The target is copper resistance protein CopC from Alphaproteobacteria: MNHFLKLLTLVSFGTAVFSQALAHSDIEMTIPDNEAILEEVPETITIHMISKVRLTKVEMQYEDHPIVKIDISEYKKFQKEFTLTIETMGAGIYGIFWRALGQDGHPMNGSFTFTVIE

The starting nanobody, numbered sequentially along the chain, is: DVQLVESGGGLVQPGGSLRLSCAYSGSIDGIQIMDWYRQAPGKERELVAGIGSEDYVPADSTNYADSVKGRFTISRDSAKNTVYLQMNSLKPEDTAVYYCNAYTDDGASLSTYWGQGTQVTVSS

Here is the predicted structure of the unmutated complex.
Amino acid sequence: MNHFLKLLTLVSFGTAVFSQALAHSDIEMTIPDNEAILEEVPETITIHMISKVRLTKVEMQYEDHPIVKIDISEYKKFQKEFTLTIETMGAGIYGIFWRALGQDGHPMNGSFTFTVIE
Amino acid sequence: DVQLVESGGGLVQPGGSLRLSCAYSGSIDGIQIMDWYRQAPGKERELVAGIGSEDYVPADSTNYADSVKGRFTISRDSAKNTVYLQMNSLKPEDTAVYYCNAYTDDGASLSTYWGQGTQVTVSS
Repeated sequence: MNHFLKLLTLVSFGTAVFSQALAHSDIEMTIPDNEAILEEVPETITIHMISKVRLTKVEMQYEDHPIVKIDISEYKKFQKEFTLTIETMGAGIYGIFWRALGQDGHPMNGSFTFTVIE
Repeated sequence: DVQLVESGGGLVQPGGSLRLSCAYSGSIDGIQIMDWYRQAPGKERELVAGIGSEDYVPADSTNYADSVKGRFTISRDSAKNTVYLQMNSLKPEDTAVYYCNAYTDDGASLSTYWGQGTQVTVSS
């Protein structure tokens, strides 16, 4: 969700120029990319965090189906990268919802989506 | 809110044992994980052990720092609303303030709650 981004402010030449907003994200990237369009359902998803975290929950929703829990039991330590097996449900929209704890115990969460076309 | 009260700390010789307790109360239905952290002087707070609830983490699943595996055991007595940390084969490097932490997830918000800590000192 959040990135640390240094803002550059150009105050003297433009009233609409603000300090660049710090992108505040806990995610460095995901595979699939957020809002990706794919031709086949991937067997796995990958979440790259900006800092080491401990995952506490990952859920998947396919279309309007009930949310299902993704197995995270192999990831018990603080780390930056998580590769998780998902259930293939066919063409449609997949939502991934994750929750985690930082090394200092602070909670964080986020989500991403991807779409599988026929 | 969740209230946490730690107890059981003290002074113990190397190789000895202690059992820490964390009594939890208040709005406890949303607790998903109970953790023990520790902080030694001049060091950052670090996870020691954690135990999951029966809801959205594999039921009663446990997690240990590498430095304590095989020596420490986390457990829960739900009838007493208490989480325990059994610490065996204690070493001087286990000297720290031990903190209980509760992670809550009620679907709308995520929060953590901390106890005030209990001192463990391992020294001859």

Every structure and every effect on binding here is computed by a prediction model rather than measured.

## Variant 1: G52D

We begin in the binder's CDR2 with G52D, replacing a glycine that has no stable contact with CopC. Predicted binding is essentially unchanged. The aspartate finds no partner either, and binder L47 loses its packing against target R54. We keep the starting design as the parent, the best design so far.

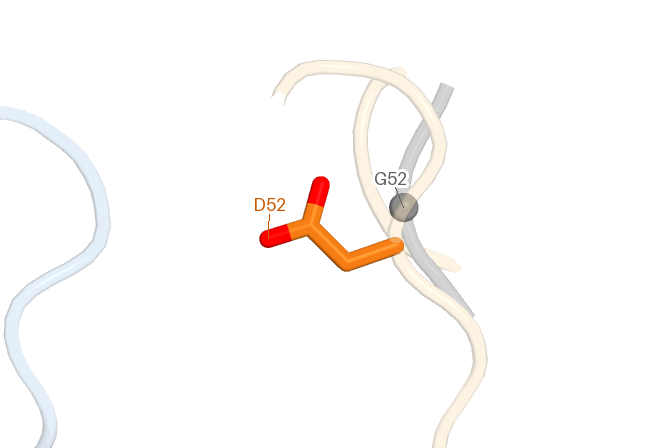
G52D, with the old residue in gray and the new in orange; target residues, blue in close-ups, are too distant to appear here. Only one of the repeated predictions is pictured each time, with dashes for its possible hydrogen bonds; the text follows the consensus of the predictions, so the two can differ.

## Variant 2: Y56Q/T112D

Next comes Y56Q/T112D. Binder Y56, in CDR2, only grazes target T56, while T112, in CDR3, rests against target P107. This variant is predicted to bind far more weakly, and we discard it. The model cannot place it reliably, so we have no new contacts to inspect. A charge beside the nonpolar proline ring may be costly, but we cannot separate the two substitutions.

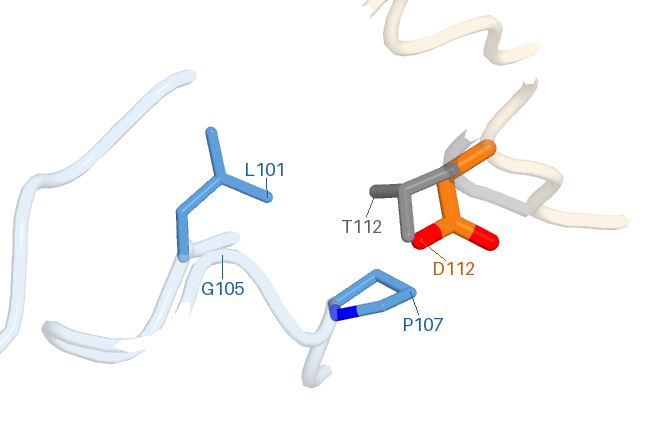
T112D, with target L101, G105 and P107.

## Variant 3: Y56H/S111G

Y56H/S111G changes two peripheral binder residues: Y56 brushes target T56, and S111, in CDR3, brushes target P107. By the score, the variant is level with the parent, which stays. Neither new residue holds a contact, although framework Y37 now meets target G105. The original light contacts probably contribute little.

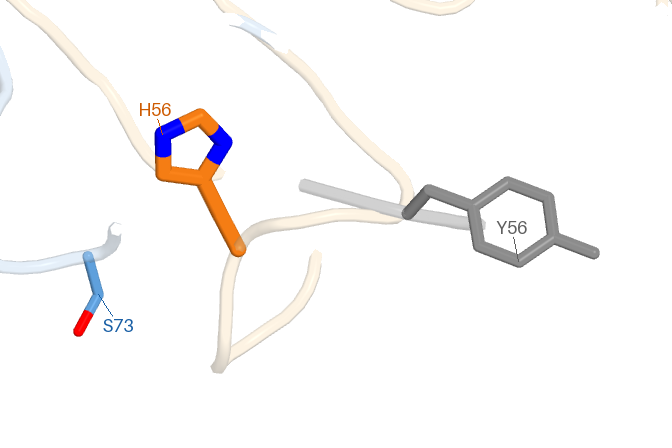
Y56H near target S73, with the old binder superimposed on the new pose.

## Variant 4: Y56H

Now take Y56H alone, again replacing the tyrosine that skims target T56. The substitution is computed to be neutral, and we leave it behind. The histidine has no lasting contact, and binder N63 slips away from target K76. This suggests that the tyrosine is dispensable, and it casts more suspicion on T112D in variant 2, though glutamine is not histidine.

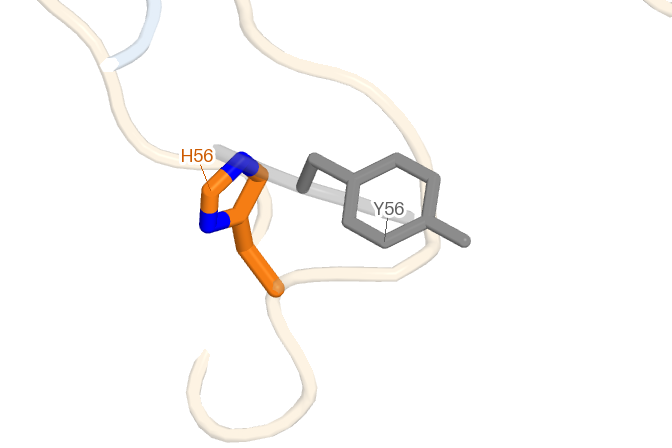
Y56H, with the old binder superimposed on the new pose and no target residue near enough to draw.

## Variant 5: S53R

S53R puts a long, positive side chain in place of a CDR2 serine that does not engage the target. Predicted binding stays about the same, and so we keep the parent. Despite its reach, the arginine settles on nothing, which probably explains why its charge matters so little.

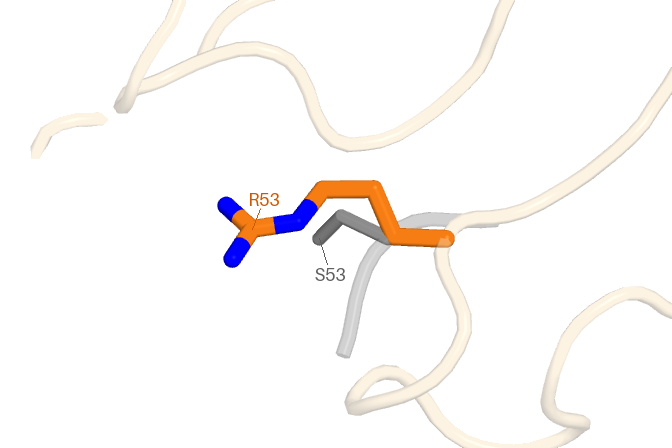
S53R, with no target residue close enough to show.

## Variant 6: A108S

In CDR3, A108S adds a hydroxyl to an alanine with no consistent target contact. The variant is predicted to bind about as tightly as the parent and is not carried forward. The serine gains no partner, and binder N63 again leaves target K76, a contact that seems to count for little.

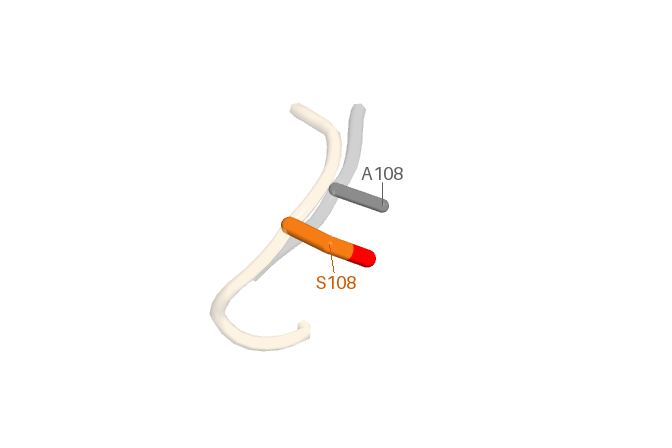
A108S, with no target residue within drawing range.

## Variant 7: L110I/S111Q

Further along CDR3, we have L110I/S111Q. Binder L110 lies against target R99, P107 and N109, and S111 just reaches P107. The pair is predicted to improve binding, and it becomes the parent.

I110 keeps the leucine's partners and adds target M108, while Q111 still only skims P107. The framework contacts shift too. Binder Y37 packs against target D104 and G105, and binder R45 hydrogen-bonds to the D104 backbone. Meanwhile, binder L47, N63 and D66 let go of target R54, K76 and K77, respectively. Isoleucine branches closer to the backbone and may fit this strand better, but neither substitution is tested alone.

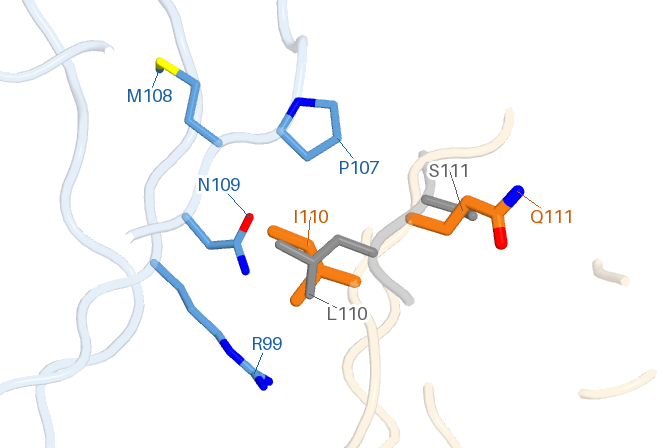
L110I/S111Q, with target R99, P107, M108 and N109.

## Variant 8: I33M

We move to CDR1 for I33M, where the parent's isoleucine lightly touches target T56 and L101. Predicted binding is weaker, so I33 stays. Notice that the methionine actually packs against target R54 and T56, so the contacts alone do not explain the result. One possibility is that holding this flexible side chain in place costs more than its packing returns.

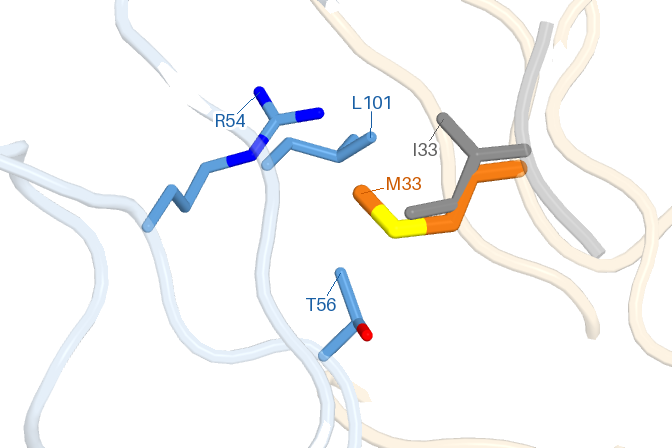
I33M, with target R54, T56 and L101.

## Variant 9: Y103H

Y103H changes a CDR3 tyrosine that hydrogen-bonds to target T56 and packs against both T56 and L101. The substitution is computed to be strongly unfavorable, and we drop it.

Histidine retains only the L101 contact. Elsewhere in CDR3, G107 loses its backbone hydrogen bond to target R99, I110 leaves target M108, and T112 leaves target P107. Binder P58, N63 and D66 gain contacts with target S73, K76 and K77, evidently without compensating. The smaller ring probably cannot span T56 and L101, and the whole loop may sit less well as a result.

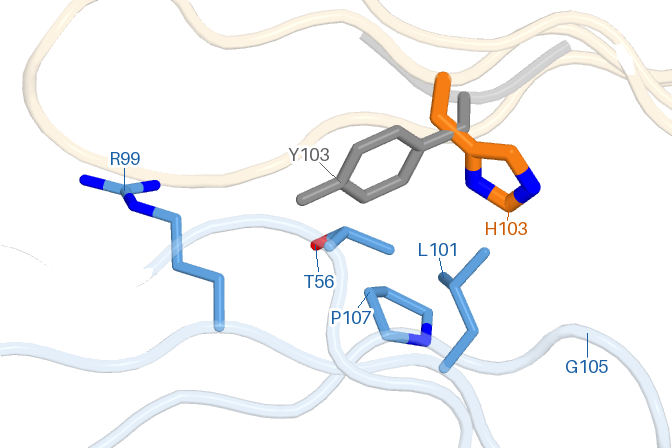
Y103H, with target T56, R99, L101, G105 and P107.

## Variant 10: D35G/Q111A

Consider D35G/Q111A. Binder D35, in CDR1, forms a salt bridge with target R54, and Q111 has a glancing contact with target P107. This variant is predicted to bind more tightly, and we adopt it as the parent.

G35 has no stable contact, and A111 remains at the edge of P107. However, binder I33 now packs against target R54 and L101, and binder L47 against target Q103, while binder R45 loses its hydrogen bond to target D104. Removing the aspartate may let the surfaces settle together enough to outweigh the salt bridge, although Q111A could also contribute.

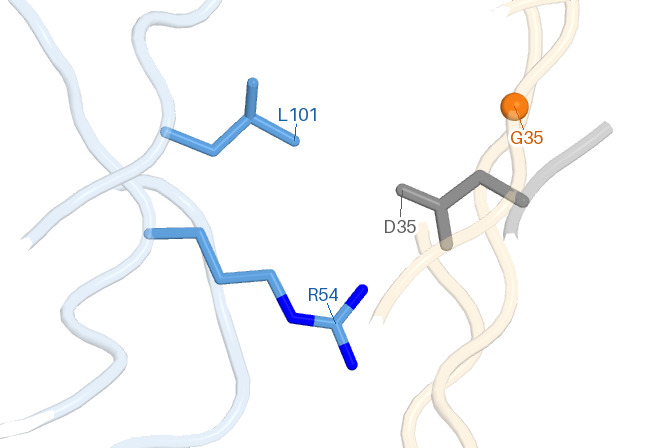
D35G, with target R54 and L101.

## Variant 11: P58L/T112L

P58L/T112L introduces two leucines. Binder P58, in CDR2, sits against target S73 and K76. Binder T112 packs against target P107 and, in this parent, hydrogen-bonds to the backbone of target G105. The variant is far inferior by the score, so the parent stands.

No dependable complex emerges. Leucine cannot make the threonine's side-chain hydrogen bond, and replacing proline may loosen CDR2. Either change, or both, could be responsible.

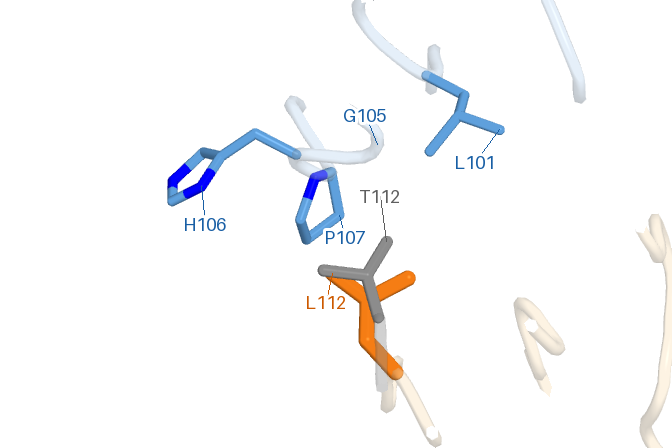
T112L, with target L101, G105, H106 and P107.

## Variant 12: G52D

We return to G52D, with binder G52 now just touching target R54. Predicted binding is stronger, and this variant becomes the parent.

D52 forms a salt bridge with R54, and binder Y37 gains a hydrogen bond to the backbone of target Q103. Binder S61 loses its backbone hydrogen bond to R54, and binder N63 disengages from target K76 and F78. Why is the same substitution neutral in variant 1? There, binder D35 is still present to pair with R54. With D35 gone, the arginine is plausibly free to take a partner from CDR2.

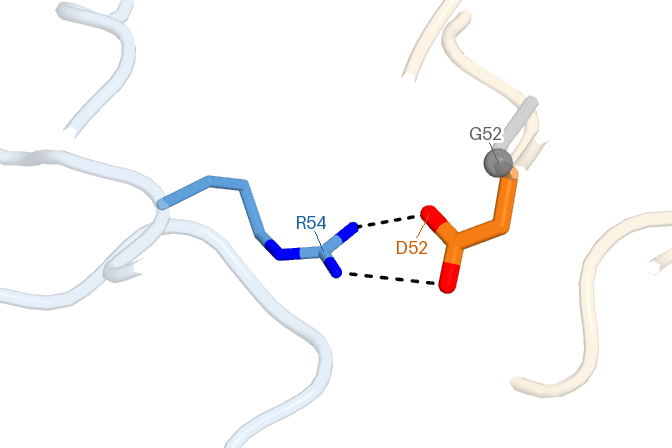
G52D, with target R54.

## Variant 13: N101S

N101S shortens a CDR3 asparagine that makes marginal contact with target G105. Predicted binding hardly moves, and we retain the parent. The serine holds no contact with CopC, which suggests that the asparagine's light touch adds little.

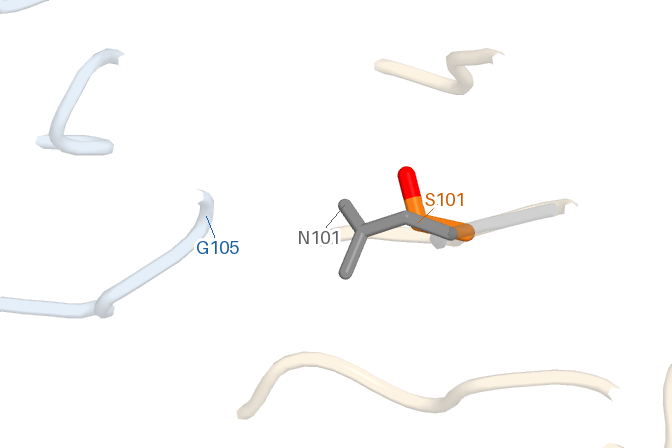
N101S, with target G105.

## Variant 14: D105A/T112P

Both substitutions in D105A/T112P lie in CDR3. Binder D105 forms salt bridges with target K57 and R99 and packs against R99. Binder T112 hydrogen-bonds to the target's G105 backbone and nestles against G105, H106 and P107. The pair is predicted to impair binding severely and is set aside.

The model finds no trustworthy arrangement, so we can only reason from chemistry. Alanine removes the charge facing a basic patch, while proline removes a hydroxyl and constrains the backbone. We cannot tell how much each matters.

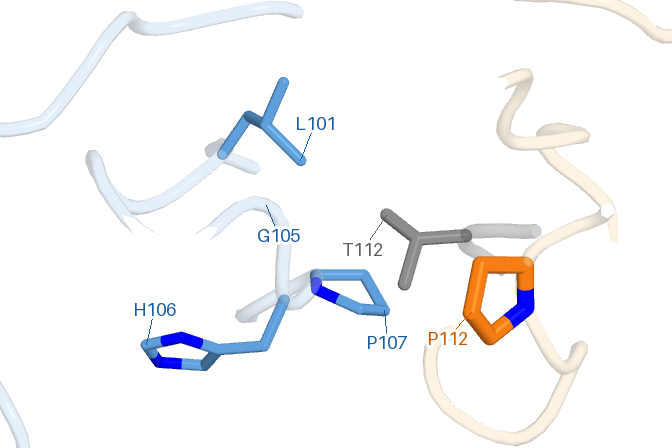
T112P, with target L101, G105, H106 and P107.

## Variant 15: S109G/T112N

In S109G/T112N, binder S109 only brushes target R99, while T112 has its hydrogen bond and packing along target G105 to P107. Predicted binding is much weaker, and the parent remains.

G109 still brushes R99. N112 keeps the hydrogen bond and the P107 contact, but no longer packs against G105 or H106. Binder Y37 loses its hydrogen bonds to target Q103 and G105, and Y103 leaves target A100, although binder L47 gains a backbone hydrogen bond with Q103. Threonine's shape may therefore matter alongside its hydroxyl, though the glycine could also loosen the loop.

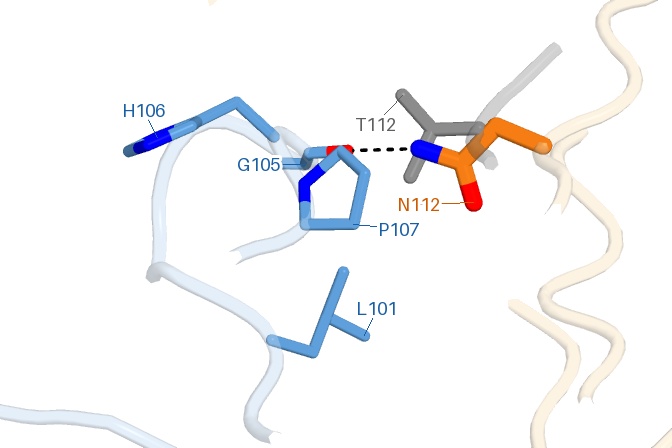
T112N, with target L101, G105, H106 and P107.

## What the predictions favor

The best design is variant 12, which carries D35G/G52D/L110I/S111A relative to the start. It is predicted to bind far more tightly than the starting nanobody, with a confidently modelled interface.

Its sequence is: DVQLVESGGGLVQPGGSLRLSCAYSGSIDGIQIMGWYRQAPGKERELVAGIDSEDYVPADSTNYADSVKGRFTISRDSAKNTVYLQMNSLKPEDTAVYYCNAYTDDGASIATYWGQGTQVTVSS

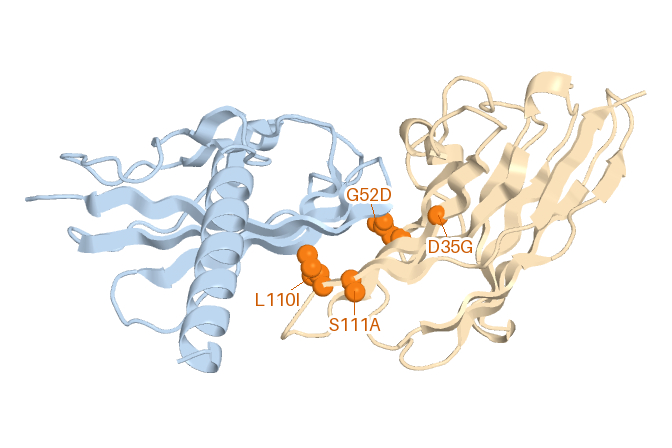
The final complex, with CopC in pale blue, the binder in pale orange and the side chains that differ from the start as orange spheres.

So what does CopC want from a binder? The predictions favor a CDR3 fitted closely to the target strands from R99 to N109. That means a tyrosine at binder 103 to span target T56 and L101, an acid at 105 facing target K57 and R99, a branched hydrophobic residue at 110, and threonine at 112 against target G105 to P107. Framework Y37 adds hydrogen bonds to the target backbone.

Around target R54, they favor isoleucine at binder 33 and aspartate at 52, together with glycine at 35. Binder positions 53, 56, 101 and 108 tolerate the single substitutions tried, with no predicted gain.

They argue against methionine at binder 33 and histidine at 103, and they suggest leaving T112 alone. Every variant that replaces it is predicted to bind far more weakly, although each also carries a second substitution.